# Mutating a minibinder against a deazaflavin-dependent oxidoreductase

An arginine stands out on one strand of the target, a nitroreductase family deazaflavin-dependent oxidoreductase from Actinomycetes. Its side chain offers a binder both a positive charge to pair with and a hydrocarbon stem to lean on.

Target sequence: MPVDATVRAAVEITRAATTAQRTVDITTTGRRTGLARRIEIFFYRVRGEIYLCSGTVPSPSWYVNLLAHPEFTFHLKHGVRADLRATATPVTDEAQRREVLTEIVADLNQPSNPGHLVQPISVADWLNCRLVRITFVD

Starting minibinder, 77 residues: GALAIPQLNLRFYNDKGKPKLKALLSFIKDGKVKSVVFETKNPKDEEKAIEKAKEKAEKILEKEGLDPFLQTDVSDD

Predicted complex (target, then binder):
């Protein structure tokens, strides 16, 4: 966990977080190229753990890159700016995946609509997503 | 399944020796998945090319009445 209290608070989002507060960049190492690849993505917090999720995208390059090289940089950029070293662990256990994805879908389906959805989504829509848990490295 | 959050997929490739960046923006409008394809010709700086593609995608989302938050991904050929 980050030592700086302001940075830690920005990572430890709640269900009250705005869309901007959920939006970060990550920089992964390209599996084929070895090149740094910086992309924009949402992150999610479920029961104190941090996750990235592909939603309905079946095999995003950021996921393939993390499988090959799990160390990456997590970039806070809205309100708080920080570059955090992190590692990714795929979530493969079916029961753990369903529990986490149920909470992610509930978070996005809130009346405040933090995911800017045009209609609610279901857990069934996301059961096959790529899901990784993030651990910050001090 | 349904596309919940707008997605910008970027692919660097060579077209007969000419480098290009192809962008595919996907989002839901009126209950349907809508896709917009555009290209950046001769990208000299990959980071700048990605930034320009993202800016264009955000403008497209704004014209569609959507907030300009999206998830991106970059692939290589």

All structures and binding outcomes here were predicted by a model, not measured.

That arginine, target R37, began with salt bridges to binder E46 and D76. The binder's fourth strand ran alongside target R37 to I41, while its N-terminal loop reached target F42 and I121. Each candidate was made from the running best, initially the starting design, and compared with it.

## I28D and L70N

Binder I28, on the second strand, rested against target V118, and loop residue L70 grazed target E40. With I28D and L70N, predicted association was strongly disfavored relative to the running best, and the pair was dropped. No reliable pose emerged. A charge against valine may have been costly, but either loss of a hydrophobic side chain could have been responsible.

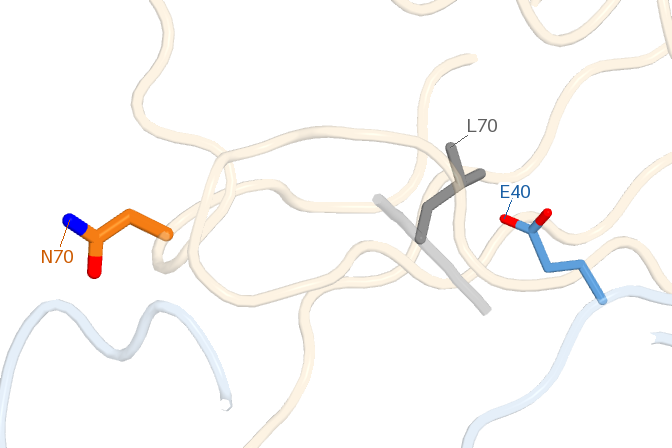
L70N near target E40, overlaid on the earlier pose, with the old side chain gray, the new one orange and the target blue. These views use one predicted model apiece and draw its polar contacts as dashes; the discussion ignores those that don't recur across predictions.

## F69L and V74F

Binder F69, in a loop, lay on target T19, A20 and T23, while V74, on the fourth strand, covered target R37 and I39. The model predicted essentially no change in binding for F69L with V74F, and neither was kept. L69 touched target T19 and F42. F74 retained valine's partners and added a backbone hydrogen bond to target S61, while R37 traded its salt bridge with binder E46 for one with D77. Both positions seemed to accept other hydrophobic shapes.

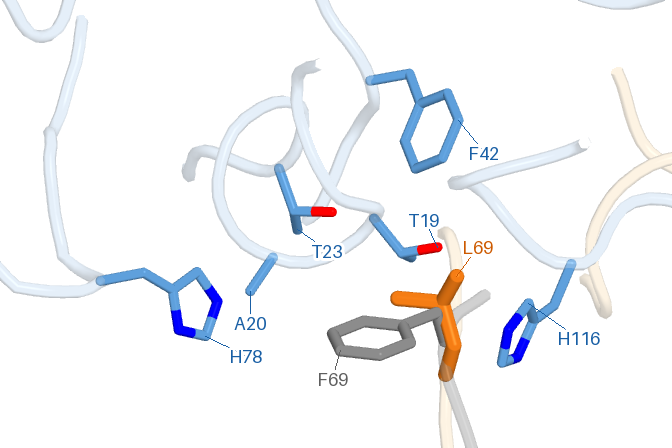
F69L with target T19, A20, T23 and F42.

## F69W and D73L

F69W enlarged the ring lying on target T19, A20 and T23. D73L replaced a fourth-strand aspartate that touched target P60 and hydrogen-bonded to the backbone of S61 and W62. Predicted binding was much lower, and both were discarded. The model could not place the binder with confidence. Leucine cannot make aspartate's side-chain hydrogen bonds, a plausible cause, though tryptophan's bulk may also have mattered.

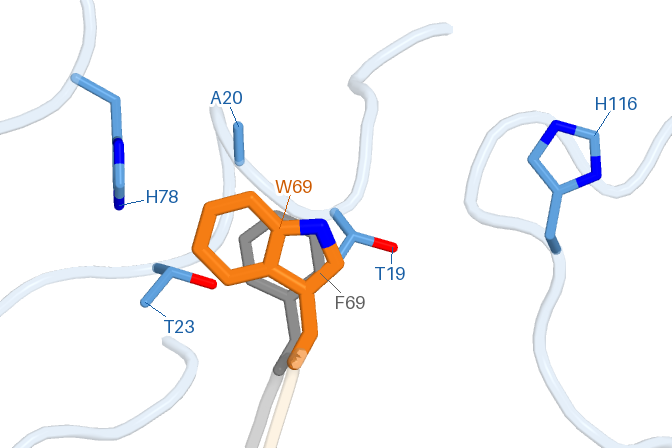
F69W with target T19, A20 and T23.

## F69M and V74I

Here F69M changed the binder's contact with target T19, A20 and T23, and V74I its contact with R37 and I39. Computed association was on par with the running best, which stayed in place. M69 reached only target T19, and I74 kept both partners. An aromatic ring at binder position 69 appeared dispensable.

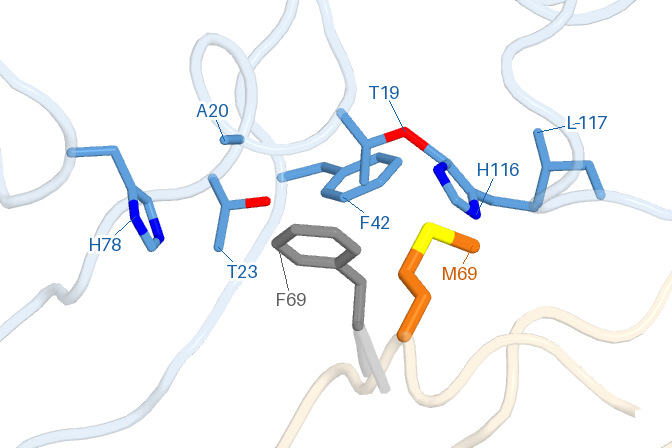
F69M with target T19, A20, T23 and F42.

## Q71R

Binder Q71, on the fourth strand, leaned on target I41. Q71R brought no real change in predicted binding and was not retained. The arginine gave up that packing and hydrogen-bonded to the backbone of target S54, so one contact may have offset the other.

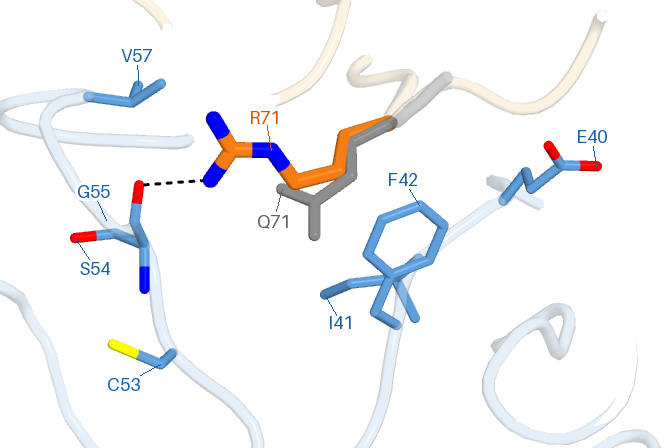
Q71R with target I41, F42 and S54.

## V74K

V74K put a positive charge where binder valine had packed against target R37 and I39. Modelled binding fell sharply, and the mutation was rejected. There was no dependable pose. Since phenylalanine and isoleucine had been tolerated, the likely problem was charge next to an arginine and an isoleucine, rather than size.

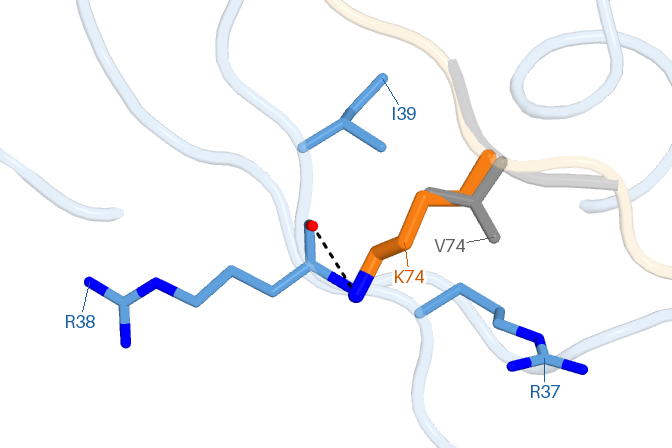
V74K with target R37, R38 and I39.

## P43A

Binder P43 sat in a loop with no consistent target contact. With P43A, predicted association was favored, and this candidate became the running best. A43 made no steady contact either. Elsewhere, binder G1 gained backbone hydrogen bonds with target P120 and S122, and A2 with W126, while binder D67 lost hold of target H116. Removing proline's constraint may have acted indirectly, but local contacts do not explain the result.

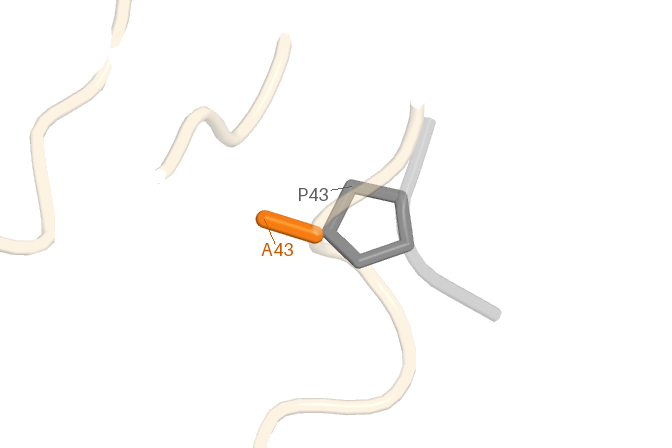
P43A, with no target residue close enough to be drawn.

## I28T and S75L

Binder I28 rested on target V118, and loop residue S75 brushed target S61. I28T with S75L gave a predicted increase in binding, and both were carried forward. T28 still met V118, probably because threonine keeps a branched shape and a methyl group, while L75 remained peripheral. Binder A4 now paired its backbone with target V118, I5 reached target L117, and D67 recovered its hydrogen bond to target H116, although G1 lost its bonds. Neither mutation could be credited alone.

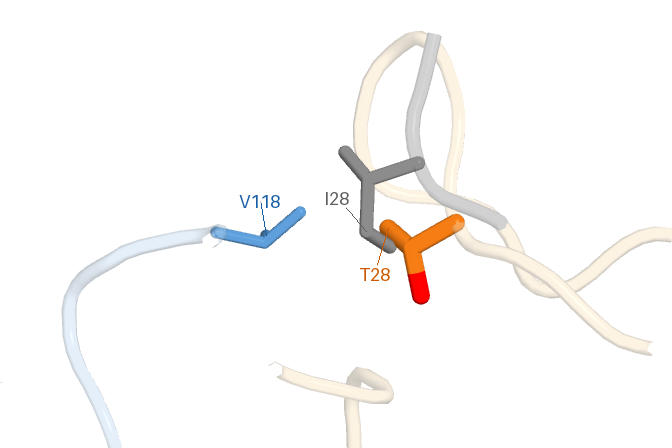
I28T with target V118.

## L3N and F69L

Binder L3, in the N-terminal loop, lightly touched target T56 and V118, and F69 now lay on target T19, T23 and F42. For L3N with F69L, computed binding was far lower, and the pair was abandoned. No convincing pose was found. F69L had been tolerated in an earlier background, making L3N the likelier cause.

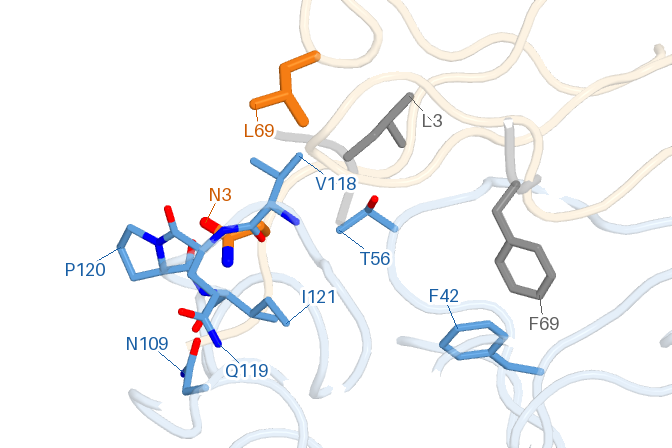
L3N and F69L overlaid on the earlier pose, with target F42, T56 and V118.

## A4M and E46Q

Binder A4 paired its backbone with target V118 and touched I121, while E46, on the first helix, formed a salt bridge with target R37. With A4M and E46Q, predicted association matched the running best, and neither was adopted. M4 merely skimmed target T56, but binder I5 shifted from target L117 to W126. Q46 hydrogen-bonded to target R37, suggesting that a neutral polar partner could stand in for the charge.

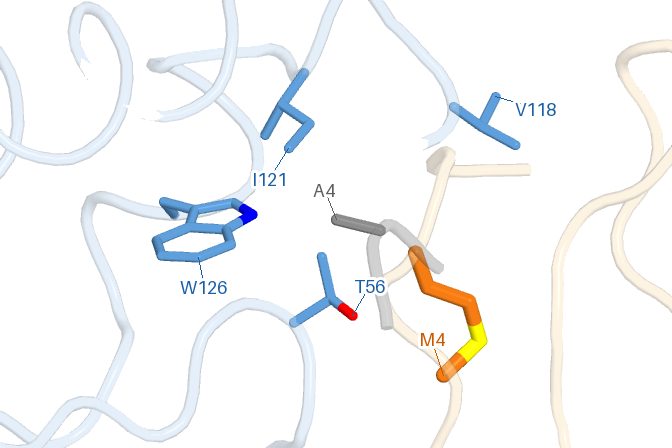
A4M with target T56, V118, I121 and W126.

## A2Y and A4E

Binder A2 had only a glancing contact with target T56, and A4 sat against target V118 and I121. The predicted change for A2Y with A4E was a large decrease, so neither was kept. The pose was uncertain. Glutamate may have suited those hydrophobic neighbors poorly, or tyrosine may have crowded the loop.

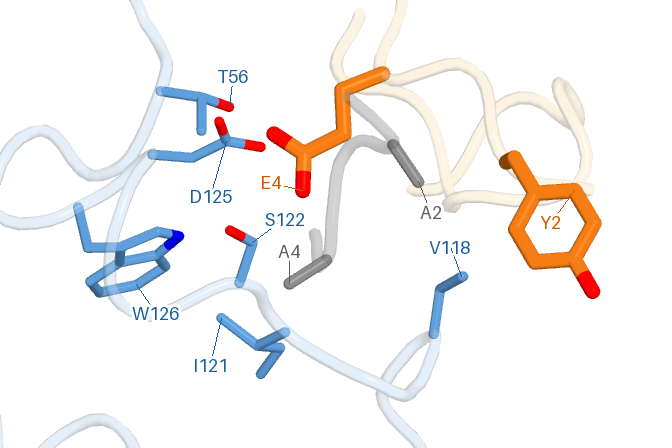
A2Y and A4E overlaid on the earlier pose, with target T56, V118, I121 and W126.

## L3A

L3A shortened the binder leucine that grazed target T56 and V118. Predicted binding was much lower, and leucine stayed. The model settled on no trustworthy pose. Such light contacts hardly explain the loss, but this result and L3N together suggest that leucine helped position the N-terminal loop.

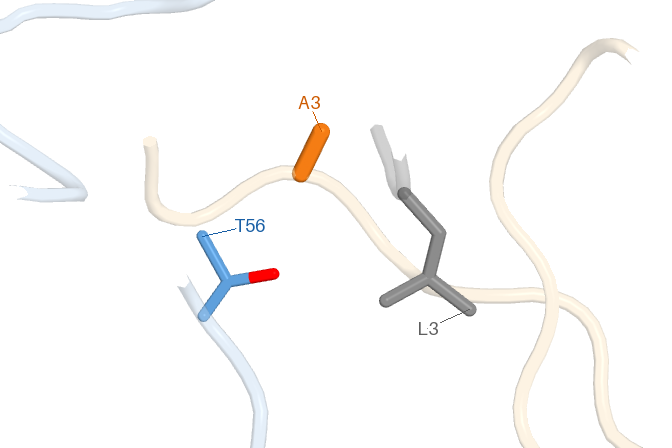
L3A overlaid on the earlier pose, with target T56.

## D73M and D77G

Binder D73 hydrogen-bonded to the backbone of target S61 and W62, while the terminal D77 scarcely reached target R32. With D73M and D77G, modelled association was heavily disfavored, and both were dropped. No pose was reliable. As with D73L, losing the carboxylate's hydrogen bonds was a likely cause, though again a second mutation was present.

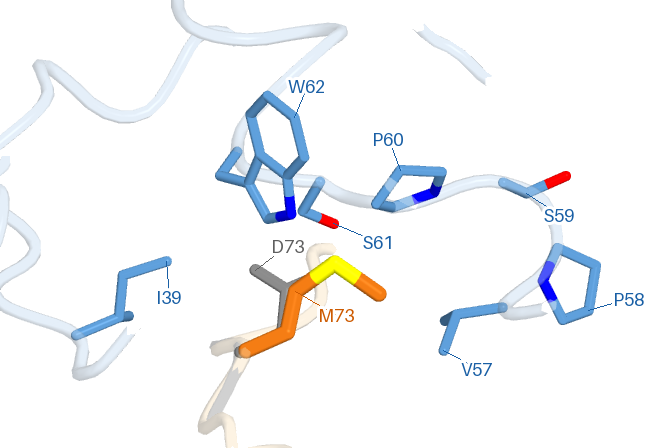
D73M overlaid on the earlier pose, with target P60, S61 and W62.

## Q71Y

Binder Q71 leaned on target I41 and by now also hydrogen-bonded to the backbone of F42. Q71Y produced a large predicted decrease in binding and was discarded. The binder could not be confidently placed. Arginine had fitted here, so the difficulty was probably tyrosine's broad, rigid ring rather than its length.

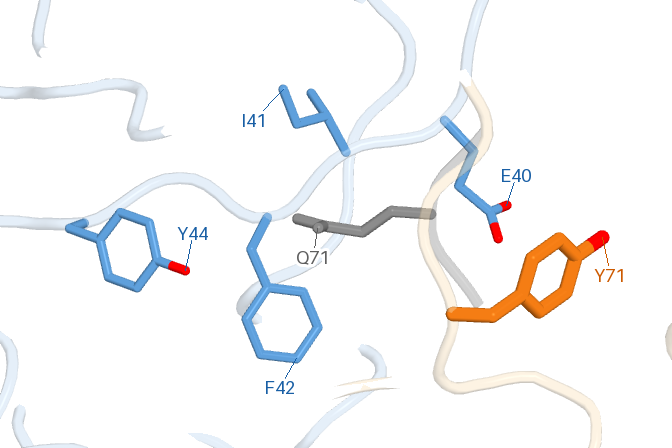
Q71Y overlaid on the earlier pose, with target E40, I41, F42 and Y44.

## E46R and L75I

Binder E46 was salt-bridged to target R37, and L75 brushed target S61. For E46R with L75I, expected binding was far lower, and the running best stood. R46 brought a positive charge close to target R37, which also lost its packing with binder V74. I75 still only brushed S61. Repulsion was the likelier explanation, consistent with neutral glutamine having been tolerated at position 46.

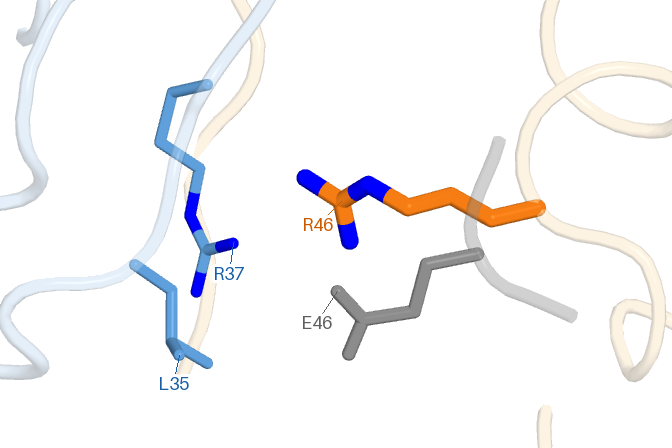
E46R with target L35 and R37.

## L66V and L75A

Binder loop residue L66 had no lasting target contact, and L75 only skimmed target S61. With L66V and L75A, computed association was favored, giving a new running best. V66 stayed off the interface, and A75 lightly touched target R37 and S61. Binder V74 gained packing on target I39, and D76 gained packing and a hydrogen bond at target T33. A smaller residue at 75 may have let its neighbors settle closer, though L66V could have contributed.

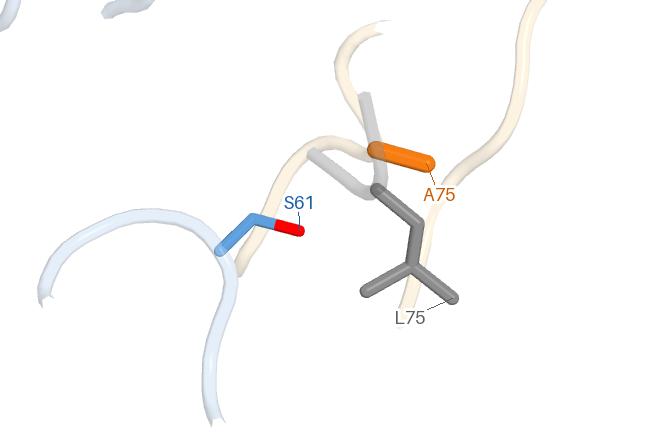
L75A with target S61.

## Q71E and T72I

Binder Q71 contacted target I41 and the F42 backbone, while its strand neighbor T72 hydrogen-bonded to the backbone of target E40. Q71E with T72I left predicted binding essentially unchanged and was not carried forward. E71 preserved both contacts. I72 kept the backbone pairing and replaced threonine's additional hydrogen bond with packing on E40, suggesting that the main chain mattered more than the hydroxyl.

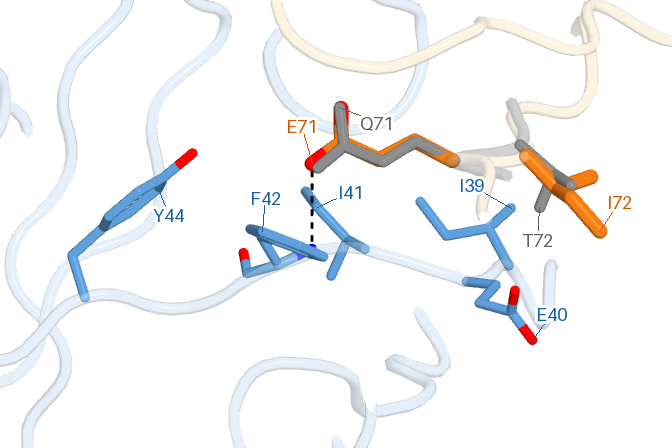
Q71E and T72I with target E40, I41 and F42.

## D73E

D73E added one methylene to the binder side chain that hydrogen-bonded to the backbone of target S61 and W62. Predicted binding was much lower, and aspartate was retained. E73 still bonded to S61 and touched P60 but missed W62. Binder V74 also lost target I39, and I5 lost target L117. With charge unchanged, this single mutation pointed to aspartate's precise reach as the important feature.

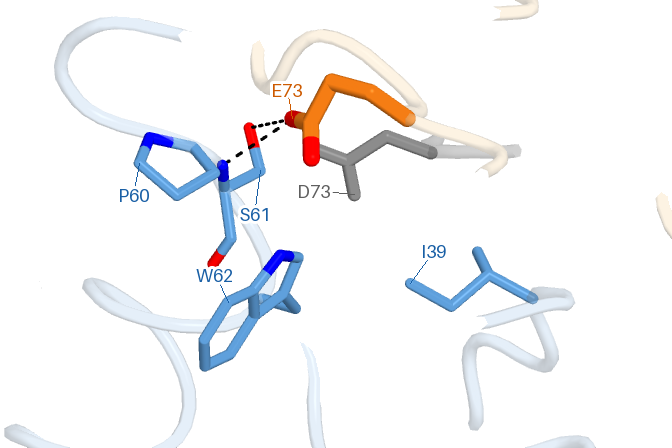
D73E with target I39, P60, S61 and W62.

## The final design

The overall best carried I28T, P43A, L66V and S75A, the last by way of leucine. It was predicted to bind far better than the starting design, with a confidently modelled interface.

Final sequence: GALAIPQLNLRFYNDKGKPKLKALLSFTKDGKVKSVVFETKNAKDEEKAIEKAKEKAEKILEKEGVDPFLQTDVADD

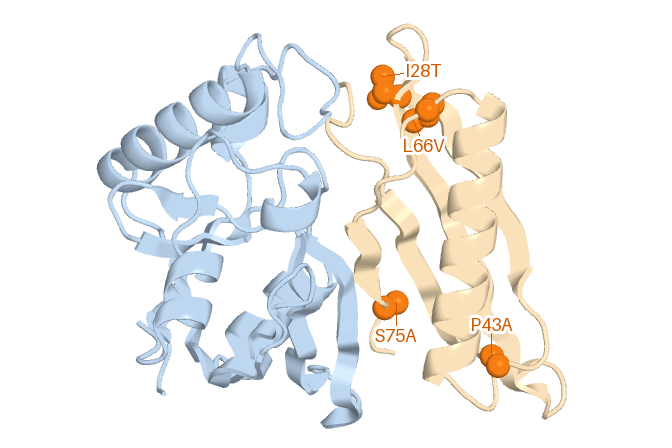
The final complex, with the target pale blue, the binder pale orange and side chains that differ from the start as orange spheres.

## What the target wants from a binder

The predictions favor a binder strand paired with target E40 through the backbone of position 72. Next to it, they favor aspartate at 73, reaching the backbone of target S61 and W62, and a hydrophobic side chain at 74 over target R37 and I39. Position 71 accepted flexible polar residues of either charge, and position 69 accepted phenylalanine, leucine or methionine against target T19.

Around target R37, the modelled interface favors acidic or neutral polar partners: glutamate or glutamine at binder 46, and aspartate at 76, which also held the target's G30 to T33 segment. Binder K54 supplied a salt bridge to target E40. At the other end, the best design used binder A4, I5 and T28 against target F42, L117, V118 and I121, with D67 bonded to target H116.

The predictions argue against positive charge at binder 46 or 74, a bulky ring at 71, and replacing D73, even with glutamate. They also favor keeping L3, however slight its visible contacts.